# Fitting a nanobody to the helices of BolA

A helical surface that mixes nonpolar and charged side chains poses two problems at once. A binder must cover the nonpolar groups closely enough to displace water, yet leave the charges either solvated or suitably paired. Here the target is protein BolA from Hexapoda, and the binder is a nanobody (VHH). All structures and binding effects described are calculated predictions, not experimental observations.

Target sequence: MATRVLRIRTLMQGPLSASHVDIINESHMHGVPPDSETHLKVVVVSPQFDGLSLLKRHQKVQELLKEELESGLHALSIIAKTEAEWAKMSGPVDPSPKCMGGFGK

Starting nanobody: EVQLVESGGGVVQPGGSLRLSCVASRISYSDYIMAWYRQTPGNQRDWLATITRKGGEFYADSVKGRFTVSRDNAKNTVYLQMNSLRPEDTALYYCRDLLYDYWGQGTLVTVSS

Structure prediction before any mutation:
Amino acid sequence: MATRVLRIRTLMQGPLSASHVDIINESHMHGVPPDSETHLKVVVVSPQFDGLSLLKRHQKVQELLKEELESGLHALSIIAKTEAEWAKMSGPVDPSPKCMGGFGK
Amino acid sequence: EVQLVESGGGVVQPGGSLRLSCVASRISYSDYIMAWYRQTPGNQRDWLATITRKGGEFYADSVKGRFTVSRDNAKNTVYLQMNSLRPEDTALYYCRDLLYDYWGQGTLVTVSS
Repeated sequence: MATRVLRIRTLMQGPLSASHVDIINESHMHGVPPDSETHLKVVVVSPQFDGLSLLKRHQKVQELLKEELESGLHALSIIAKTEAEWAKMSGPVDPSPKCMGGFGK
Repeated sequence: EVQLVESGGGVVQPGGSLRLSCVASRISYSDYIMAWYRQTPGNQRDWLATITRKGGEFYADSVKGRFTVSRDNAKNTVYLQMNSLRPEDTALYYCRDLLYDYWGQGTLVTVSS
């Protein structure tokens, strides 16, 4: 039987075409067993967020996770970024392709 | 070992309808997430719809309102009902088990007059 975290990752990676998914279990902060998967933070990076407001991005994620929210996911925190936004947050990524297979070849 | 077999593809006129089936062999488990994808020549496979074990339905914006995913648990079968078909829906259609990453071989849908 698949865990909630595995189901969520699967729905982010497949239907949402996510290039990065990080699911942080925060249940230990809420008086339940720490492995309870009841309080999750989802960080998701997807090209499907391009051109969408933060509200629309959150709505897309929440719609895919509606069954989880109805069946034991008590709290869901969402960080939803485009690939461009994520690249800027990860530090100074040179968008130039010159670094691919560069010197020594 | 799981096999997914799509069927129901064919040639249909614009505005027509088709119902695709995906039969899963040797599946006896209580949790799965099944999806439909399509692929046109020279492009990556595009996600269309997902149905969960509990019957949750999710759709790509491009097909919302025209396509409906459903399932028959007794037959281990998921369906894609495609209505109001357009020439741009011409593609090879695949079902996929998202949890275990199995793909069918695909069924061809051609929409042309």

Residues are numbered sequentially along each chain, without an antibody numbering scheme. The site includes one helical stretch of BolA bearing L6, R7, T10, L11, G14 and P15, and another bearing E63, L64 and E67.

In the starting model, the nanobody's CDR1 meets the first stretch: D31 forms a salt bridge with R7, and I33 rests against R7 and L11. CDR3 adds L98 and L99, framework W47 covers target P15, and CDR2 reaches the second stretch through T52, K54, G56 and F58. Each candidate is made from, and compared with, the best design so far, called the template.

## 1. Y32E

Replacing tyrosine with glutamate in CDR1 is predicted to boost binding. Y32 has no lasting contact with BolA, whereas E32 lies against target M1 and hydrogen-bonds to the backbone of A2. The neighboring D31 loses its salt bridge to target R7. The gain plausibly comes from turning an idle position into a polar partner for the target's N-terminus. Y32E enters the template.

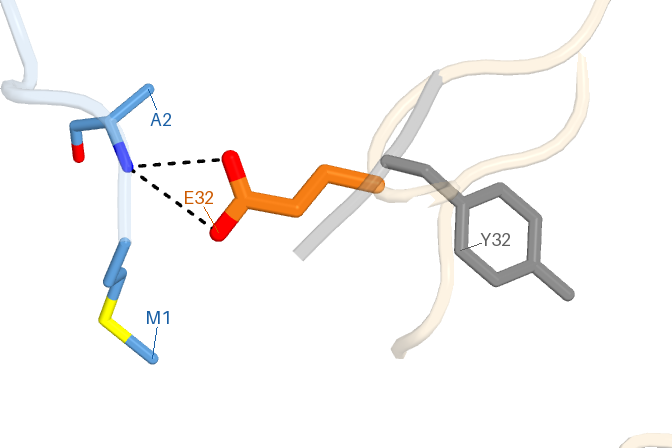
Y32E beside target M1 and A2, with the old side chain in gray, the new one in orange and target residues in blue. Only one of the repeated predictions is pictured each time, with dashes for its possible hydrogen bonds; the text follows the consensus of the predictions, so the two can differ.

## 2. T50Q

The CDR2 mutation T50Q is expected to hurt. Threonine only grazes target L11 and P15, while the longer glutamine reaches a hydrogen bond with T10. The nanobody shifts, however. Its W47 and F58 gain packing, but I33 leaves target L11, and the hydrogen bonds from E32 to A2 and from T52 to E67 disappear. The new bond apparently does not repay the rearrangement, and T50 stays.

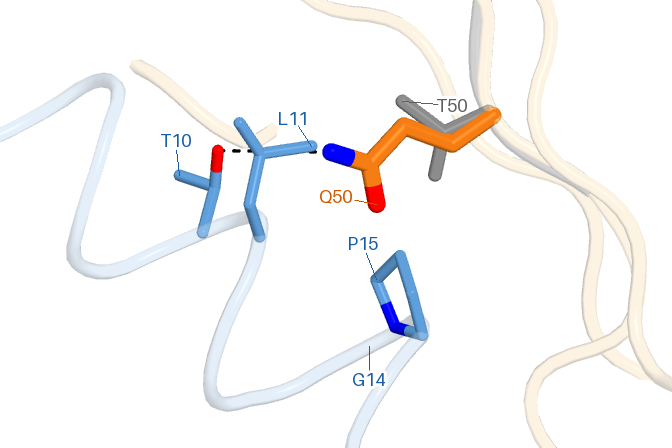
T50Q near target T10, L11, G14 and P15, with the old binder laid onto the new pose.

## 3. I33F

With I33F in CDR1, the nanobody is more likely to bind, by the model. Both side chains touch target R7, T10 and L11, so the difference may lie in how well they cover them. A flat aromatic ring offers a broad face to leucine and to the long side chain of arginine. Next door, E32 gives up its backbone hydrogen bond to A2 and settles against R7. The template now carries Y32E/I33F.

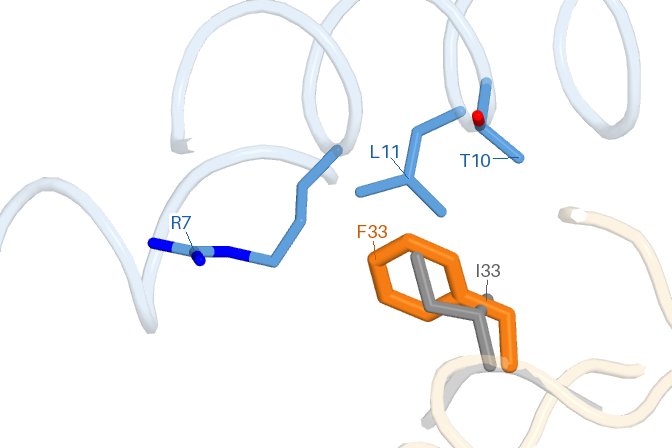
I33F against target R7, T10 and L11.

## 4. L99T

L99T, in CDR3, is predicted to diminish binding sharply. Leucine nestles against target A2, L6 and T10, but with threonine the model finds no reliable binding arrangement. A shorter side chain bearing a hydroxyl is probably a poor cover for this largely nonpolar patch. L99 is retained.

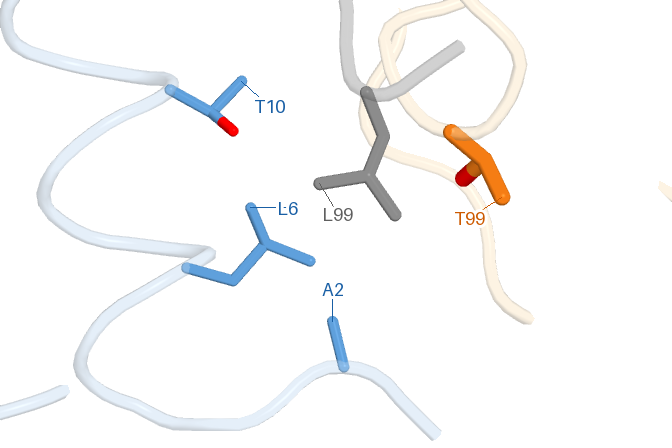
L99T near target A2, L6 and T10, with the variant laid onto the earlier design's pose.

## 5. F33Q

Glutamine in place of the CDR1 phenylalanine is expected to hurt badly. Q33 still touches target R7 and L11, and it adds hydrogen bonds to T10 and the R7 backbone. Yet the pose shifts, E32 loses the salt bridge it makes with R7 in the template, and binder R53 approaches that same positive charge. Polar groups must shed water to bond at an interface, which may make them a poor exchange for the ring. The template keeps F33.

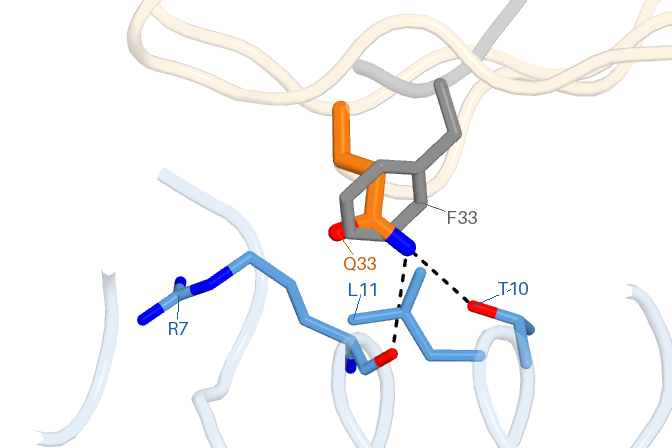
F33Q against target R7, T10 and L11.

## 6. T50A

Trimming CDR2 with T50A makes the nanobody far less likely to bind, by the model. Threonine merely brushes target P15, and alanine makes no persistent contact. That small local difference does not explain so large a penalty. Elsewhere, binder E32 parts from R7 and F58 from K66, suggesting that T50 supports the surrounding binding surface. The mutation is dropped.

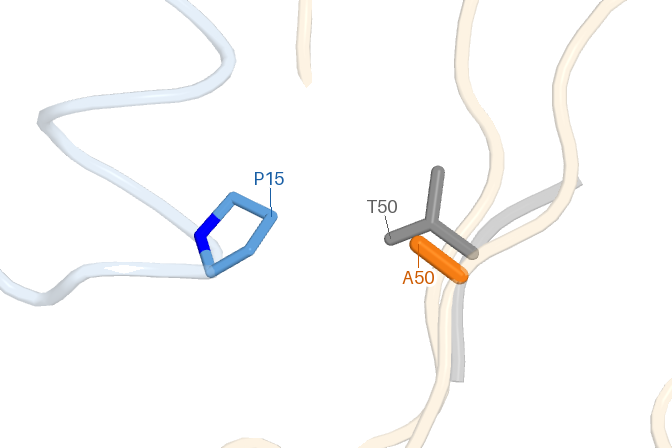
T50A near target P15.

## 7. E32W

A steep fall in predicted binding follows E32W in CDR1. Glutamate packs against target R7 and pairs with its charge, while tryptophan finds no steady partner. In the shifted pose, binder R53 gains a salt bridge with E68 but also nears R7, and G56 loses its backbone hydrogen bond to E67. As with the original tyrosine, aromatic bulk seems to offer little here. E32 remains.

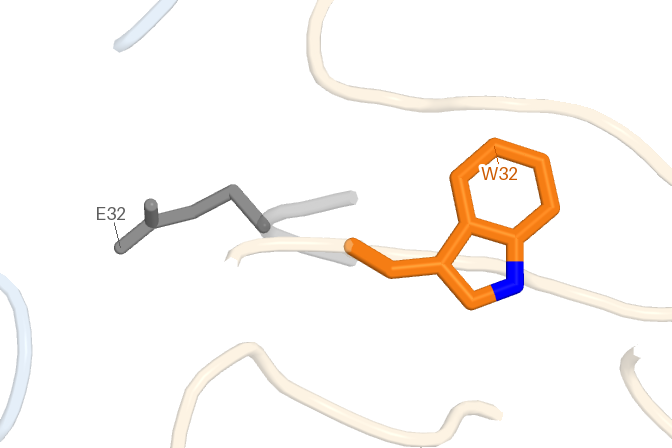
E32W with the old binder laid onto the new pose and no target residue close enough to be drawn.

## 8. F33Y

F33Y adds just a hydroxyl to the CDR1 ring, and it is predicted to diminish binding greatly. The phenylalanine's packing on target R7, T10 and L11 gives way to a complex that the model cannot place with confidence. The ring's tip may lack either room for an oxygen or a partner to replace its water. The template is unchanged.

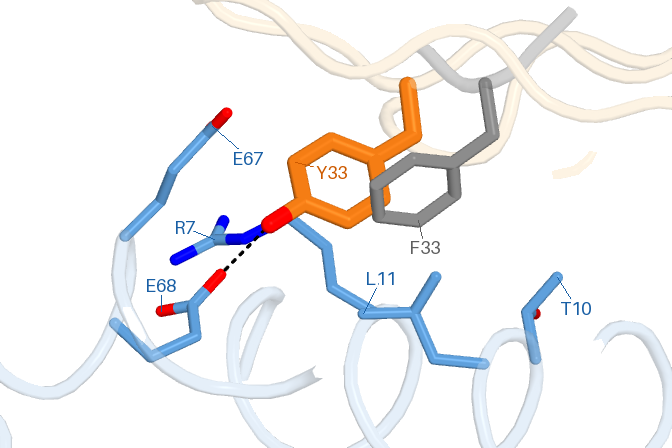
F33Y with target R7, T10, L11, E67 and E68.

## 9. F33W

Enlarging the same ring with F33W is expected to hurt severely. Tryptophan touches target R7 and L11 but not T10, and the nanobody adopts a different pose. The indole is probably too large for the space phenylalanine occupies, so aromatic character alone is not enough. F33 stays.

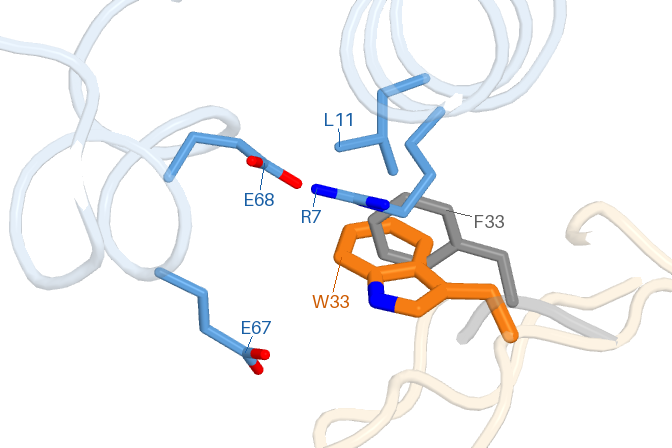
F33W with target R7, L11, E67 and E68, the old binder laid onto the new pose.

## 10. L99V

By the model, the L99V candidate is much less likely to bind. Where the CDR3 leucine spans target A2, L6 and T10, valine only skims T10. The salt bridge from binder E32 to R7 also goes. Because valine is entirely nonpolar, the result suggests that reach matters here and that threonine's hydroxyl is not the whole explanation for L99T. Leucine is kept.

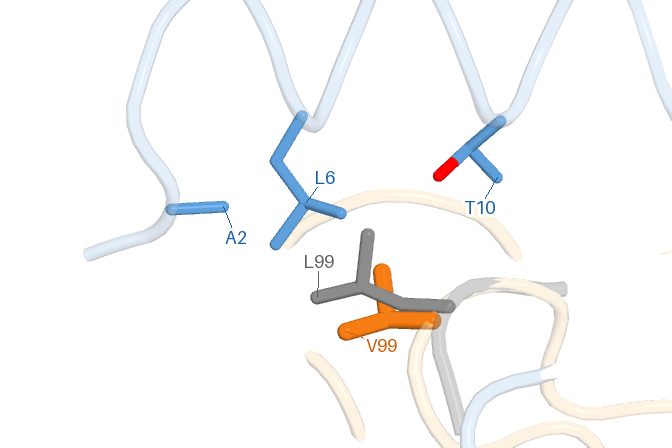
L99V near target A2, L6 and T10.

## 11. F33G

Removing the CDR1 side chain with F33G is predicted to diminish binding drastically. Nothing remains at this position to cover target R7, T10 and L11, and no dependable pose emerges. Glycine also loosens the backbone, so lost packing and added flexibility may both contribute. The candidate is set aside.

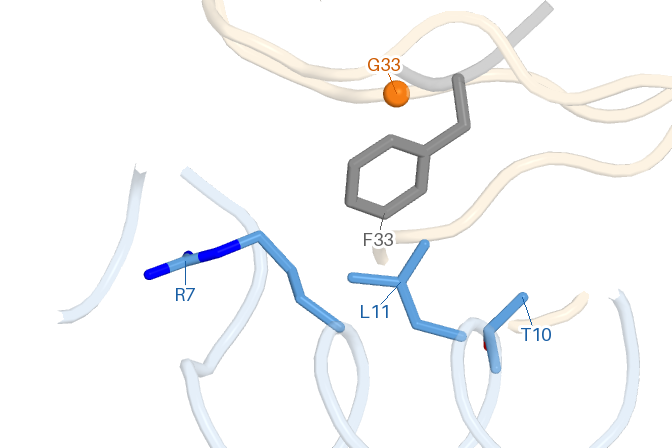
F33G beside target R7, T10 and L11.

## 12. T50I

T50I in CDR2 leaves predicted binding about the same. Isoleucine packs against target T10, L11 and P15, where threonine only skims P15. As the pose shifts, though, binder E32 loses its pairing with R7 and F33 leaves T10, so gains and losses seem to cancel. Threonine and isoleucine both branch at the beta carbon, unlike alanine and glutamine, which hints that this shape suits the position. With no advantage from the change, the template keeps T50.

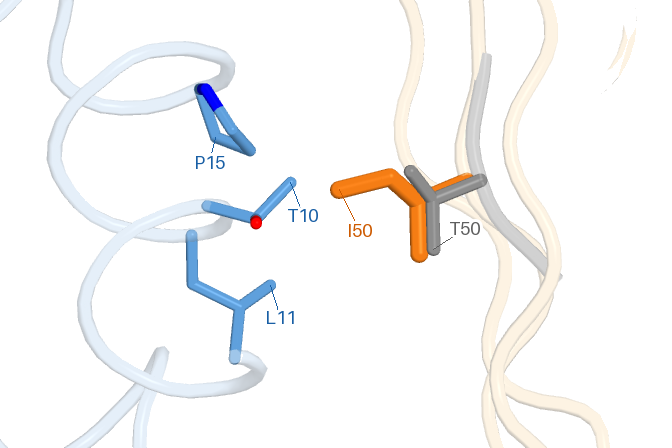
T50I against target T10, L11 and P15, with the old binder laid onto the new pose.

## 13. E32Q

Neutralizing the CDR1 glutamate with E32Q is expected to hurt considerably. Glutamine has nearly the same shape, but it neither pairs with target R7 nor holds any other steady contact. The nanobody shifts, and its F33 and T52 lose packing on T10 and E67, respectively. This close comparison points to negative charge as the useful property at position 32. E32 is retained.

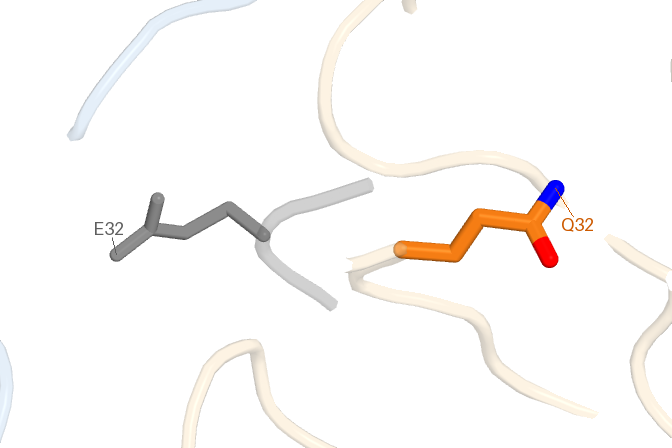
E32Q with the old binder laid onto the new pose and no target residue near enough to appear.

## 14. L98S

The CDR3 mutation L98S leaves the nanobody far less likely to bind, by the model. Leucine rests on target P15, whereas the serine variant has no trustworthy pose. Proline presents a hydrocarbon ring and has no backbone NH to donate, so a small polar side chain probably has little to gain beside it. L98 stays.

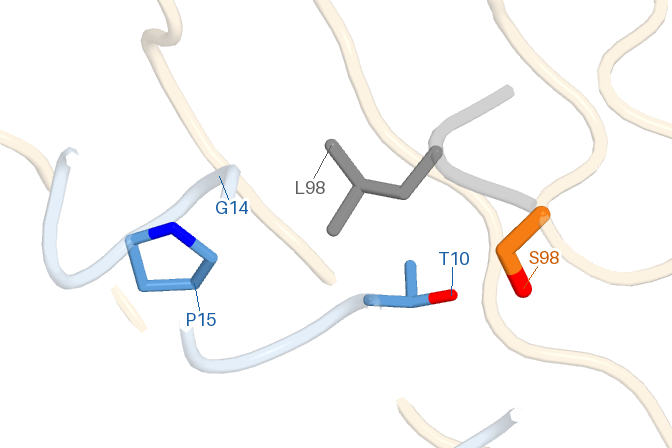
L98S near target T10, G14 and P15.

## 15. L99F

Phenylalanine at CDR3 position 99 is predicted to diminish binding markedly. Leucine's contacts with target A2, L6 and T10 are replaced by no well-defined complex. The ring supplies ample nonpolar surface, but its rigid, flat shape may not fit where a branched chain does. L99F is not carried forward.

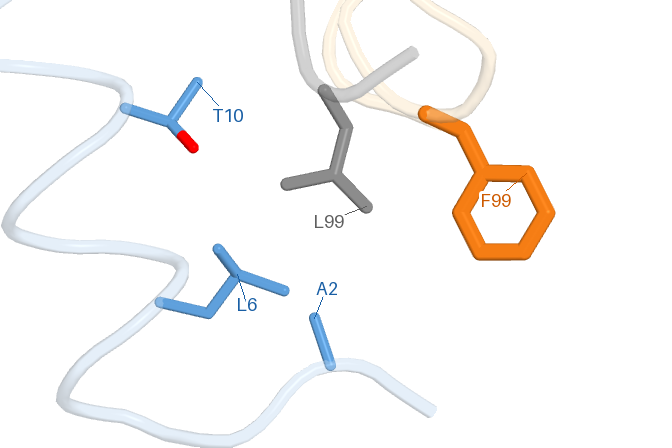
L99F near target A2, L6 and T10, with the variant laid onto the earlier design's pose.

## 16. L99A

L99A is expected to hurt greatly. The model again fails to settle on a pose, and a methyl group is presumably too short to cover target A2, L6 and T10. With smaller and larger replacements both faring poorly, this CDR3 position appears to depend on leucine's particular size and shape. The template stands.

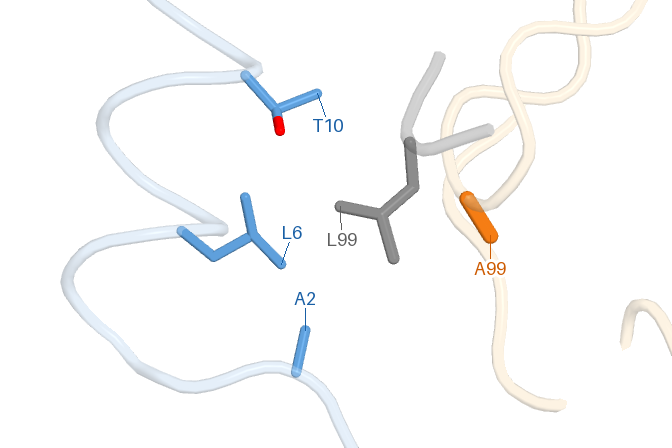
L99A near target A2, L6 and T10, with the variant laid onto the earlier design's pose.

## 17. D31F

The CDR1 mutation D31F is predicted to boost binding. Neither the template's aspartate nor the new phenylalanine contacts BolA consistently. Salt bridges are even lost, from binder E32 to target R7 and from binder K64 to target E63. The contacts do not account for the improvement, although an effect on loop conformation is conceivable. D31F joins Y32E/I33F in the template.

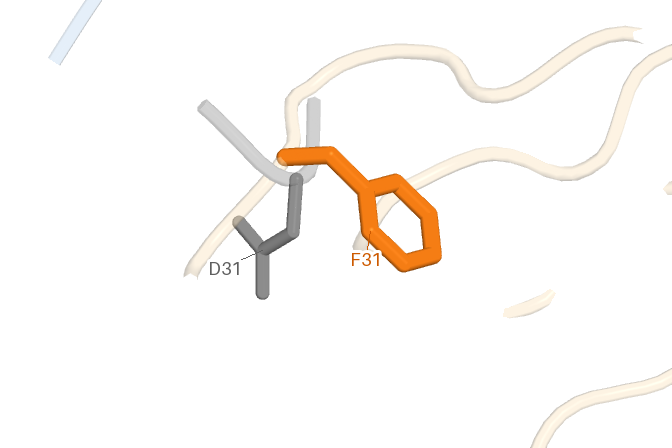
D31F, with no target residue close enough to be drawn.

## 18. F33I

Restoring the original CDR1 isoleucine with F33I is expected to hurt. I33 holds target R7 and T10 but loses L11, and binder E32 moves from R7 to A2. Added packing by binder K54 on E67 and L99 on A2 does not appear to compensate. The ring's advantage thus persists alongside D31F, and F33 stays.

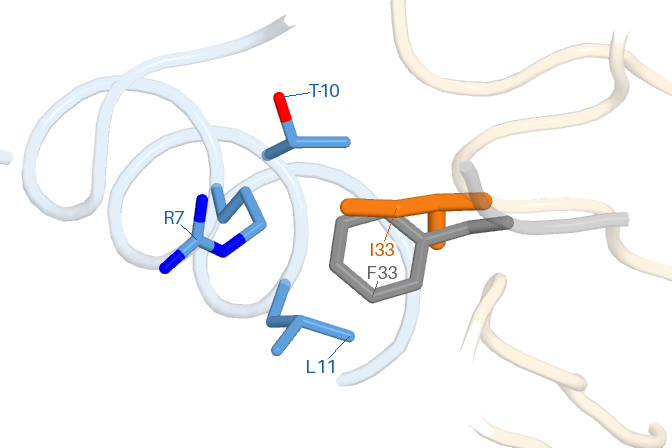
F33I against target R7, T10 and L11.

## The resulting design

The best design is candidate 17, which carries D31F/Y32E/I33F. It is predicted to bind far better than the starting nanobody, and its interface is modelled with confidence.

Final sequence: EVQLVESGGGVVQPGGSLRLSCVASRISYSFEFMAWYRQTPGNQRDWLATITRKGGEFYADSVKGRFTVSRDNAKNTVYLQMNSLRPEDTALYYCRDLLYDYWGQGTLVTVSS

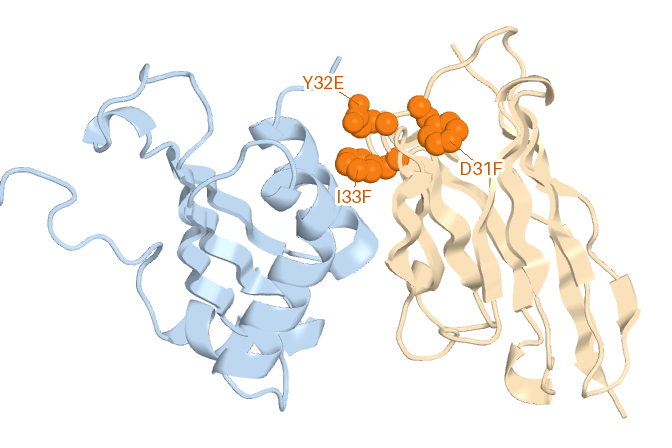
The whole final complex, with BolA in pale blue, the nanobody in pale orange and the side chains that differ from the start as orange spheres.

## What BolA asks of a binder

The predictions favor closely fitted nonpolar side chains along the first helical stretch. Binder F33 covers target R7, T10 and L11, and smaller, larger and more polar replacements all fare worse. Position 99 favors leucine against L6 and T10, with shorter chains and phenylalanine best avoided. At position 98, leucine is preferred to serine for covering P15.

Beside target R7, the model favors glutamate at position 32 over a neutral amide or an aromatic ring, although the final design retains only packing there, without the salt bridge. Position 50 accepts threonine or isoleucine, but not alanine or glutamine. Phenylalanine is favored over aspartate at position 31 for reasons the contacts leave open.

The remaining contacts come from binder W47 on P15, F58 on L64, and hydrogen bonds to E67 from T52 and the G56 backbone. These positions are never mutated, so their preferences are untested. Overall, the predictions favor preserving this fit across both helical stretches over adding a local hydrogen bond that displaces it.